AMIN domain-containing protein, from a Halobacteriovoraceae bacterium (the sequence may be one domain of it): MVAMTRFFTFFFTALFFISSAVAQDLLKERIWKISDRKRSVFLDRGVFHSEANPVQQELKDIRNSYVPSRGYERVVFDFSSAKPPRVYGKISSEEKKVYLDFFNTSIGTSISELKNIKYLKNIDFFTIDEDNISVELFFKDNVSFDVFYLENPGRLVVDVKK

Starting binder, a 90-residue minibinder and the first reference: NEEEEILKEILEVADLLVKRIKKQRERFREKLKNSGENAISEEEVEKLDEKDEKNGGESAIEIMELKGFKVIPKSLKELEEFVELLKEKL

Structure prediction before any mutation:
Amino acid sequence: MVAMTRFFTFFFTALFFISSAVAQDLLKERIWKISDRKRSVFLDRGVFHSEANPVQQELKDIRNSYVPSRGYERVVFDFSSAKPPRVYGKISSEEKKVYLDFFNTSIGTSISELKNIKYLKNIDFFTIDEDNISVELFFKDNVSFDVFYLENPGRLVVDVKK
Amino acid sequence: NEEEEILKEILEVADLLVKRIKKQRERFREKLKNSGENAISEEEVEKLDEKDEKNGGESAIEIMELKGFKVIPKSLKELEEFVELLKEKL
């Protein structure tokens, strides 16, 4: 009994160290980090993130417009602070969707009605909890995406083209 | 230290993802129960809950696979256990 108990204790300790090695592999950056520069590279899929921003802020508005000369539709998320919130998101041409989880962000009271301009079909958003929100963008077609942010004030930009 | 800060970030993201999935499931169930002309039975809701439970961690799995995790949760329950493990470590 004692030898078996010490063997299991050592075994669980070794598994914990193996789990720590897996946690170190988790530290490898494989998620696309968005920047404040438009890359002009449209992707069909990917998971992305941004810098930490602990400031609690508000999503003030979601606006869309179409830029005929460049052939893309632009969706802009306006925030209340100088820097945009931390975001984790996913783009998927196959699903015709963009998923956005905004940290430390509440939904404002003045979100504009969706304008049916080009590719954007619908917007769904909800509170995840007291401090965080989720937004989903639905598109009419399989489209590609470019994502970047702006500051002063904080904004997230999703450019969409076929 | 740097390793601890990265683990805290991973925990923050994973925890939020669990909360979002649960919230989406709650919203979906409410929409189905409250649909006037398209209301579904409790038996149908239970079947959807079983399917959703099995698939609830798919987006989390995709994120973790993209991060190169060697041991990846295959369900919402496994993701919740992973979150709990990280909370105990930190």

Nobody has measured binding here: every structure, contact and outcome below is the output of a prediction model.

Round 1 // E9S, L16F // predicted to be a much worse binder. Both residues sit on the binder's helix 1. In the reference, E9 hydrogen-bonds to the target's Y88, while L16 fills a spot among the target's D101, F103, I128 and N132. With the pair changed, the model no longer places the binder with any confidence, so there are no new contacts to compare. Serine is shorter than glutamate and has no charge, and phenylalanine is bulkier than leucine, so either could plausibly disturb the helix's fit. The two substitutions came together and the blame can't be divided. The reference stays as it was.

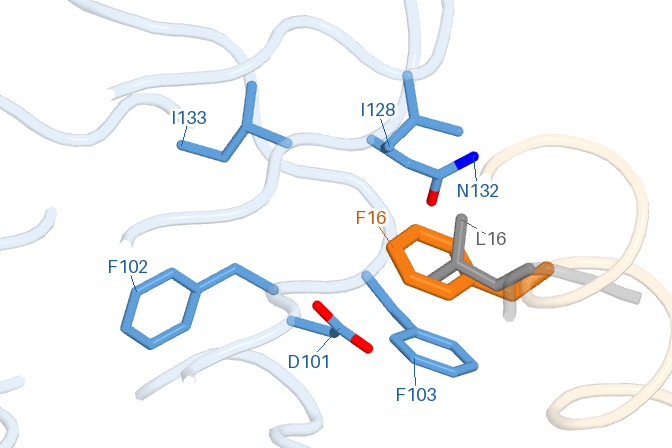
Close-up of L16F, with the old side chain gray, the new one orange and the target's residues, including D101, F103, I128 and N132, blue. Each close-up shows one of several predicted models, with close polar atoms joined by dashes; the text goes by what most predictions agree on, which may be fewer bonds.

After V13Y, Q24Y and K67F, the predicted affinity for the target is lower. V13 and Q24 are on helix 1: V13 rests against the target's Y88, and Q24 lies along the target's F126 while hydrogen-bonding to its E136. K67, on helix 2, only grazes the target's L26. The model gives no trustworthy placement for the triple variant, so what the new side chains do is unknown. A likely factor is size, since tyrosine is much larger than valine and may not fit where V13 was, but no variant separates the three. The reference is kept.

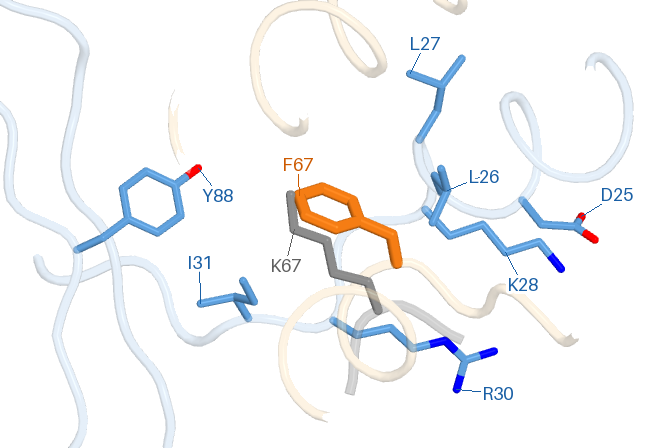
Close-up of K67F, the variant laid onto the earlier design's pose, with target residues including L26, L27, I31 and Y88.

Against the reference, I6L is predicted to leave the binder essentially unchanged. I6 is near the start of helix 1 and leans on the target's L27. In the new model the binder shifts, and L6 holds no lasting contact with the target. Isoleucine and leucine are the same size and equally greasy, which probably makes this a mild swap. That the lost contact costs nothing visible suggests that this end of the helix contributes little. The reference does not change.

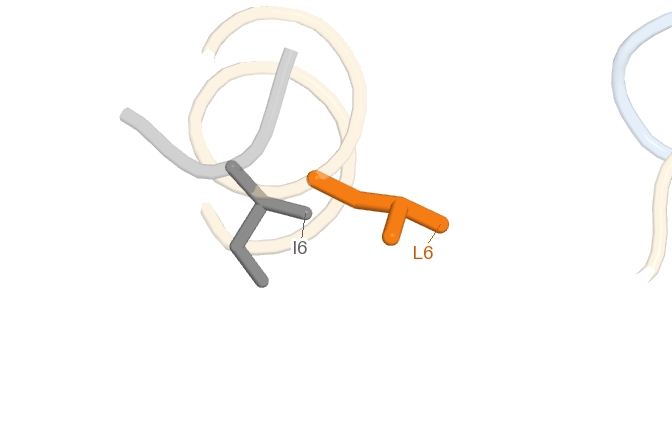
Close-up of I6L, the old binder laid onto the new pose, with no target residue close enough to be drawn.

Note: R27A, E62Q and I63T together are expected to weaken the complex with the target severely. R27, towards the far end of helix 1, forms a salt bridge with the target's D124 and lies against its F126. The other two are on helix 2, where E62 has no settled partner and I63 only brushes the target's I31. The variant's pose can't be trusted. Alanine has neither the charge nor the length of arginine, so losing the link to D124 is a reasonable suspect, though this round alone can't prove it. The reference remains in place.

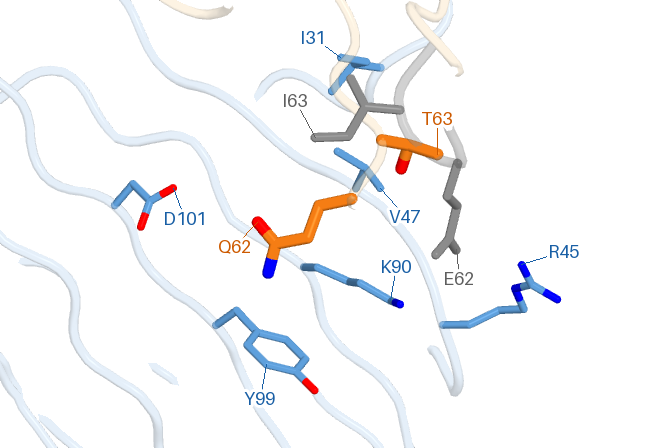
Close-up of E62Q and I63T, the variant laid onto the earlier design's pose, with target residues including I31, V47, K90 and Y99.

The E62K variant's grip on the target is predicted to be no tighter or looser than before. E62, on helix 2, has no steady contact in the reference. After a shift in the pose, K62 comes just within reach of the target's R30, while the binder's I6 now rests on the target's Q24. Lysine and arginine are both positive, so K62 has little to gain from that neighbor. With so little contact before or after, a flat result is unsurprising. The substitution is not carried forward.

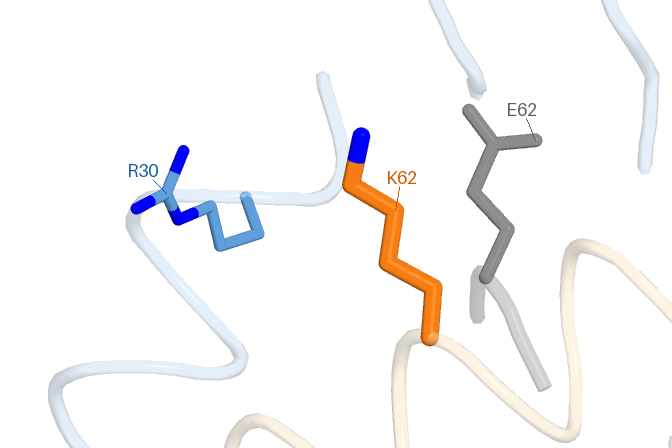
Close-up of E62K, the old binder laid onto the new pose, with the target's R30.

Round 6 // E9D // predicted to be a better binder. This is position 9 on helix 1 again, now changed alone and with its negative charge kept. E9 hydrogen-bonds to the target's Y88; D9, one carbon shorter, forms a salt bridge with the target's R86 instead. The binder also settles differently, bringing V13 against the target's F103 and L17 against its Y88. Pairing opposite charges is a sensible reason for the gain, though the shift in pose may share the credit. The design with D9 becomes the reference.

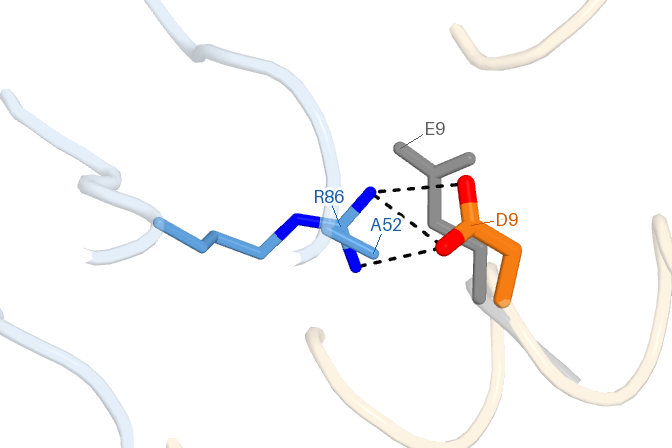
Close-up of E9D, the old binder laid onto the new pose, with the target's A52 and R86.

After I63Y, the predicted affinity for the target is lower. In the new reference, I63 on helix 2 nestles against the target's I31, and its backbone hydrogen-bonds to the target's Y88. Y63 keeps the backbone bond, but its side chain no longer sits against I31. Tyrosine is larger and more polar than isoleucine, so in this pose it probably doesn't replace the lost greasy contact. The reference keeps I63.

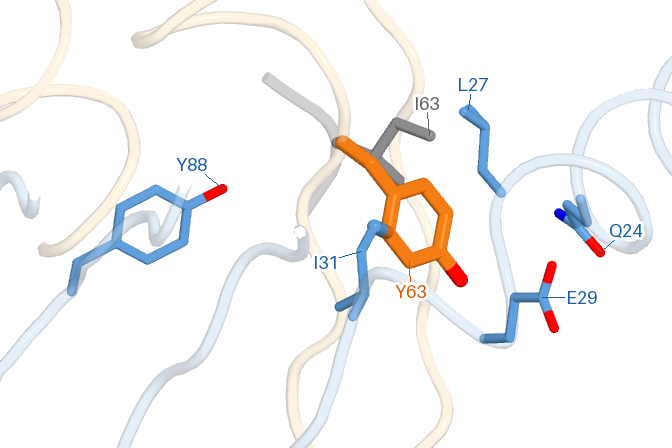
Close-up of I63Y, with target residues including Q24, L27, I31 and Y88.

Against the reference, E4K, S41T and E62I together are predicted to leave the binder about as good as it was. E4 is at the start of helix 1 and S41 in a loop, and neither has a settled partner on the target. E62 lightly meets the target's Y88 and K90. Afterwards K4 lies against the target's M4, T41 still touches nothing, and I62 keeps only a slight contact with Y88. The binder's I72 also reaches the target's L26. These are small changes at the margins, which fits a flat prediction. None is carried forward.

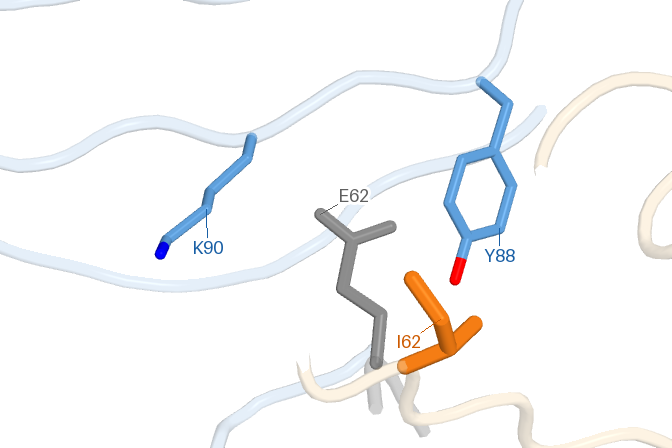
Close-up of E62I from the variant with E4K and S41T, with the target's Y88 and K90.

Note: E62I by itself is expected to leave the complex with the target unchanged. As in the previous round, the light contact with the target's K90 disappears and a slight one with Y88 remains. The pose moves a little, and the binder's K70 and I72 come to rest on the target's I31 and L26. Isoleucine gives up a negative charge near the positive K90 but is greasier, and those effects may roughly cancel. The reference stays with E62.

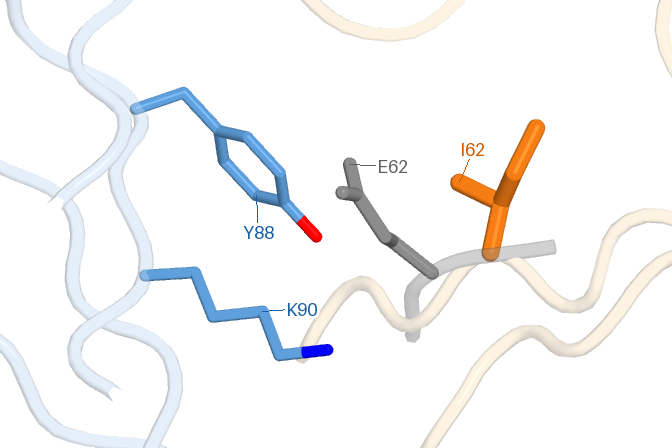
Close-up of E62I as a single substitution, with the target's Y88 and K90.

The grip of the S41T, I63Y, L85E variant on the target is predicted to be looser than before. S41T again touches nothing. Y63 now lies against the target's H49 and Y88, having left I31, and its backbone bond to Y88 is gone. On helix 3, L85 only skims the target's R6, whereas E85 ends up against the target's M4, F7 and F8. E62 meanwhile gains a salt bridge with the target's R30. A charged glutamate among greasy side chains is a poor match and may contribute, but I63Y was also predicted to be worse on its own, so the cause stays open. The reference is unchanged.

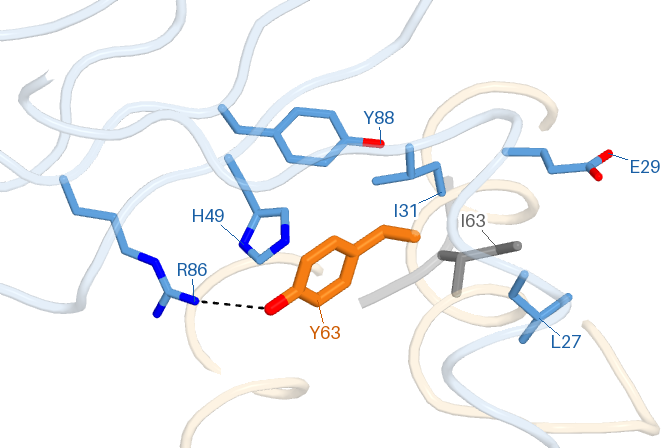
Close-up of I63Y from the variant with S41T and L85E, with target residues including I31, H49, R86 and Y88.

Round 11 // E62I, P73D // predicted to be a much worse binder. I62 loses even the light contacts that E62 had with the target's Y88 and K90. P73 is in a loop away from the target, and D73 meets nothing either. Since E62I alone was predicted to be neutral, the drop must come from P73D or from the combination. The contacts don't explain it. Proline does stiffen a loop in a way aspartate cannot, so an effect on the binder's own shape is possible. The reference is kept.

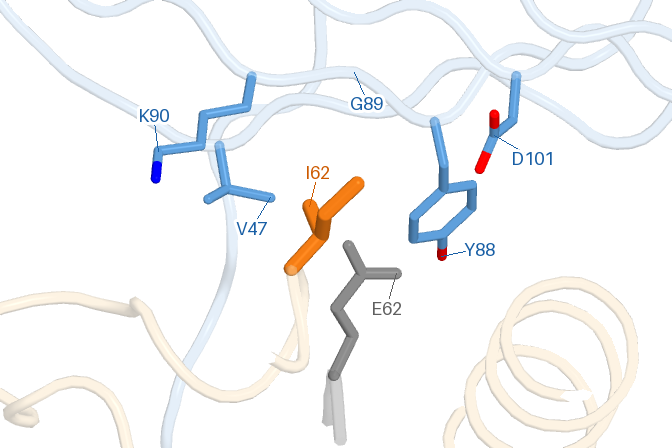
Close-up of E62I from the variant with P73D, with target residues including V47, Y88, K90 and D101.

After L76F, the predicted affinity for the target is much the same. L76 is on helix 3 and has no steady contact with the target, and neither does F76. The pose shifts slightly, and the binder's I72 comes against the target's L26. Both side chains are greasy and the site lies off the interface, so a flat result is what one would expect. The substitution is dropped.

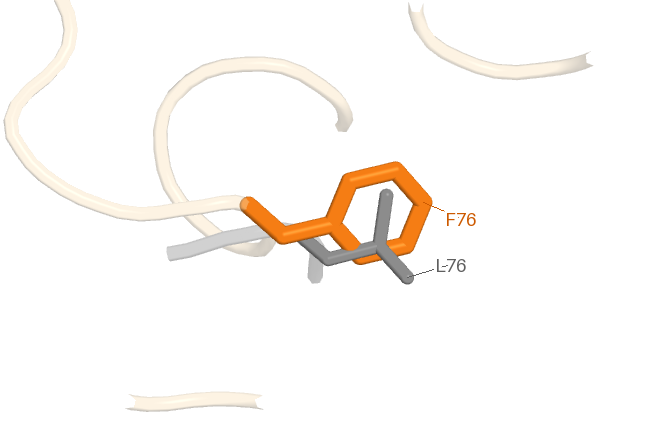
Close-up of L76F, with no target residue close enough to be drawn.

Against the reference, R27Y is predicted to leave a far poorer binder. This isolates position 27, which in round 4 was changed along with two others. R27 bridges to the target's D124 and lies along its F126. Tyrosine could in principle still meet F126, ring to ring, but it has no positive charge to offer D124. The model gives no dependable pose for the variant. Together with the R27A result, this points to the charge as the part that matters. R27 stays in the reference.

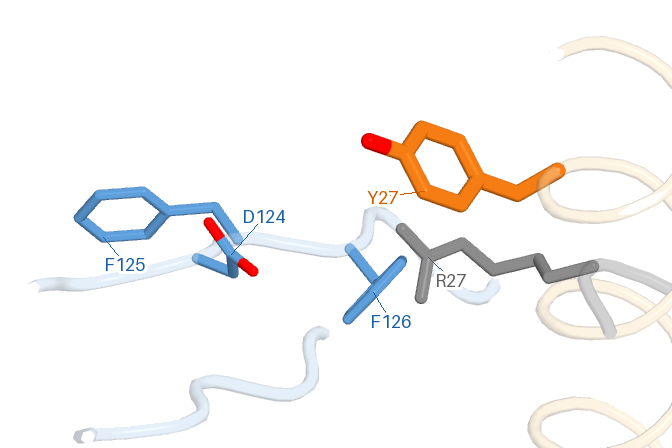
Close-up of R27Y, with the target's D124, F125 and F126.

Note: G57V, I63Y and P73D together are expected to strengthen the complex with the target. V57 on helix 2 and D73 in its loop make no contact, just like the residues they replace. Y63 trades the target's I31 for its H49 and Y88, and adds a hydrogen bond to its R86. K23 on helix 1 also gains contacts with the target's T127 and I128, while the binder's D52 comes near the target's E136, a pairing of like charges that should not help. Tyrosine's mix of ring and hydroxyl suits the mixed surroundings here. Yet I63Y alone was predicted to be worse, so the gain belongs to the set, not to Y63. The triple variant is the new reference.

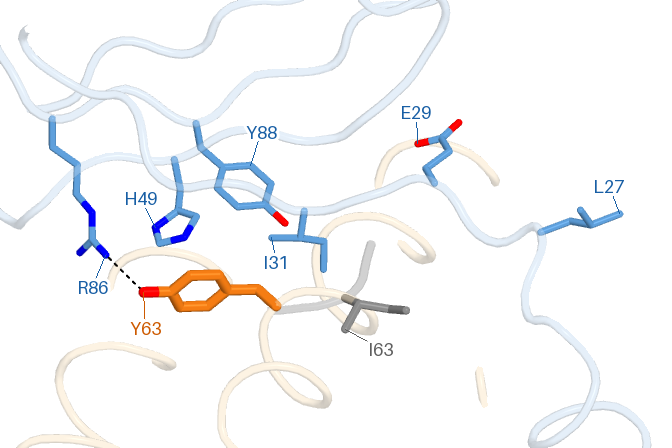
Close-up of I63Y from the variant with G57V and P73D, with target residues including I31, H49, R86 and Y88.

The D49I, E62I variant's grip on the target is predicted to be tighter than before. D49, at the start of helix 2, has no contact with the target, and I49 has none either. E62 only skims the target's I31 and V47, whereas I62 sits firmly against its R30 and I31. K23 loses its contacts with the target's T127 and I128. Greasy isoleucine beside I31 is a natural match, and a plausible source of the gain. E62I was neutral by itself in an earlier reference, however, and D49I is never tested alone, so the credit stays shared. This pair is carried forward.

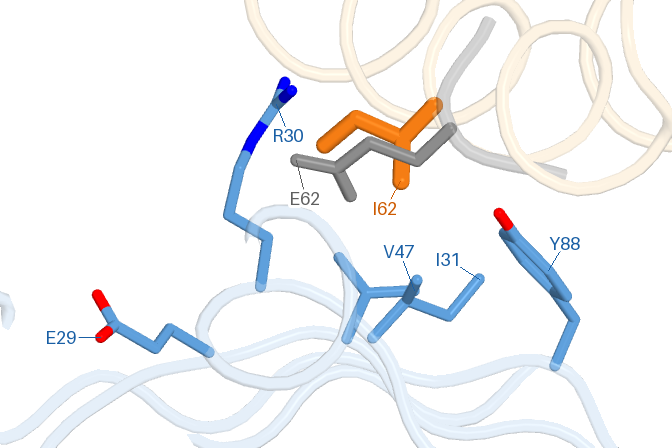
Close-up of E62I from the variant with D49I, with target residues including R30, I31, V47 and Y88.

Round 16 // E12M // predicted to be a neutral change. On helix 1, E12 lies against the target's R86 and F103 and also forms a salt bridge with R86. M12 keeps the packing and loses the salt bridge. Methionine is about as long as glutamate and greasier, which may make up for the missing charge. The binder's D9 also pairs with R86, so that arginine is not left without a partner. The reference keeps E12.

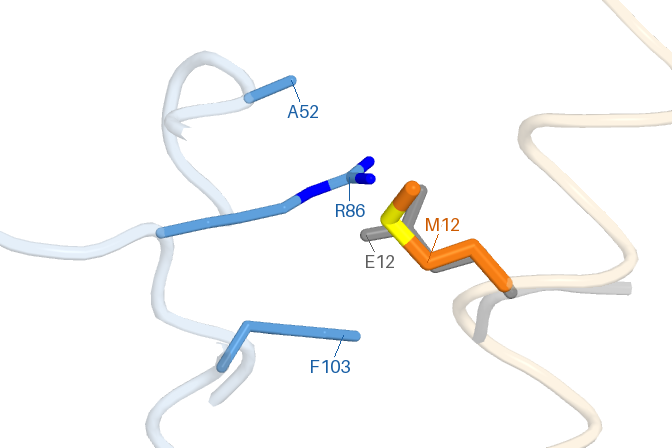
Close-up of E12M, with the target's A52, R86 and F103.

After R20L, the predicted affinity for the target is far lower. R20, in the middle of helix 1, forms salt bridges with the target's D101 and E136, hydrogen-bonds to its S134, and lies against its F126 and I128. The variant has no reliable pose. Leucine could still offer a greasy surface, but it can't answer two acids, which is probably why the predicted loss is so large. The reference keeps R20.

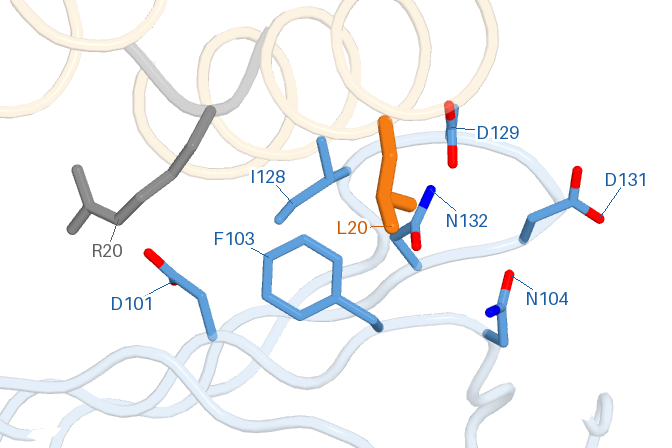
Close-up of R20L, the variant laid onto the earlier design's pose, with target residues including D101, F103, I128 and N132.

The best design overall is therefore the one from round 15. It differs from the start by E9D, D49I, G57V, E62I, I63Y and P73D, and is predicted to bind far better than the starting design: NEEEEILKDILEVADLLVKRIKKQRERFREKLKNSGENAISEEEVEKLIEKDEKNGVESAIIYMELKGFKVIDKSLKELEEFVELLKEKL

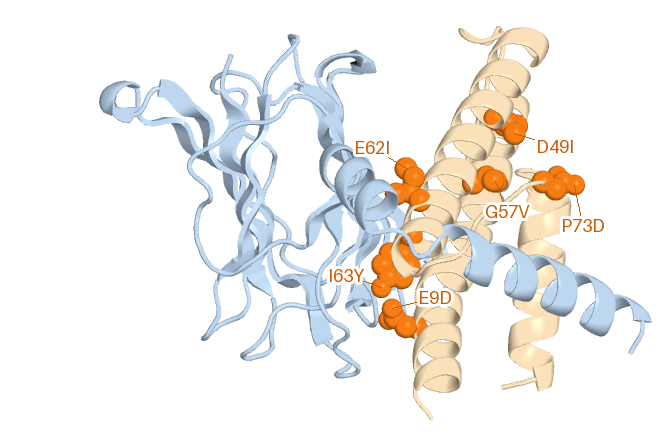
The whole final complex, target pale blue and binder pale orange, with the side chains that differ from the start shown as orange spheres.

What the predictions favor for this target is a helix 1 that carries most of the interface, with positive charge along one stretch. The target offers a run of acids, D101, D124, D129 and E136, and the binder meets them with R20, R27 and K19. R20 and R27 look least replaceable: each was changed alone to an uncharged residue, with a large predicted loss. Long, positively charged side chains are the safe choice there.

Nearer the start of that helix the need reverses. The target's R86 favors an acid, and aspartate at position 9 is predicted to beat glutamate. Position 12 is more forgiving, since methionine does about as well as glutamate. Between the charges, V13, L16 and L17 lie against the target's Y88, F103 and I128. Medium-sized greasy residues seem to suit these places; larger aromatics at 13 and 16 appeared only in losing combinations, so the warning against them is tentative.

Helix 2 adds a second, more adaptable patch around the target's R30, I31, H49 and Y88. Isoleucine at 62 and tyrosine at 63 both belong to the best design, but neither was predicted to help alone, so they are best judged together with their neighbors. The same goes for P73D, which appears in both a much worse variant and a better one. On helix 3, E78 and E81 pair with the target's R6, while L85 rests on its A3 and F7, where a greasy residue looks the safer choice.

The things to avoid are removing positive charge opposite the target's acids and assuming that a substitution will behave the same in every background.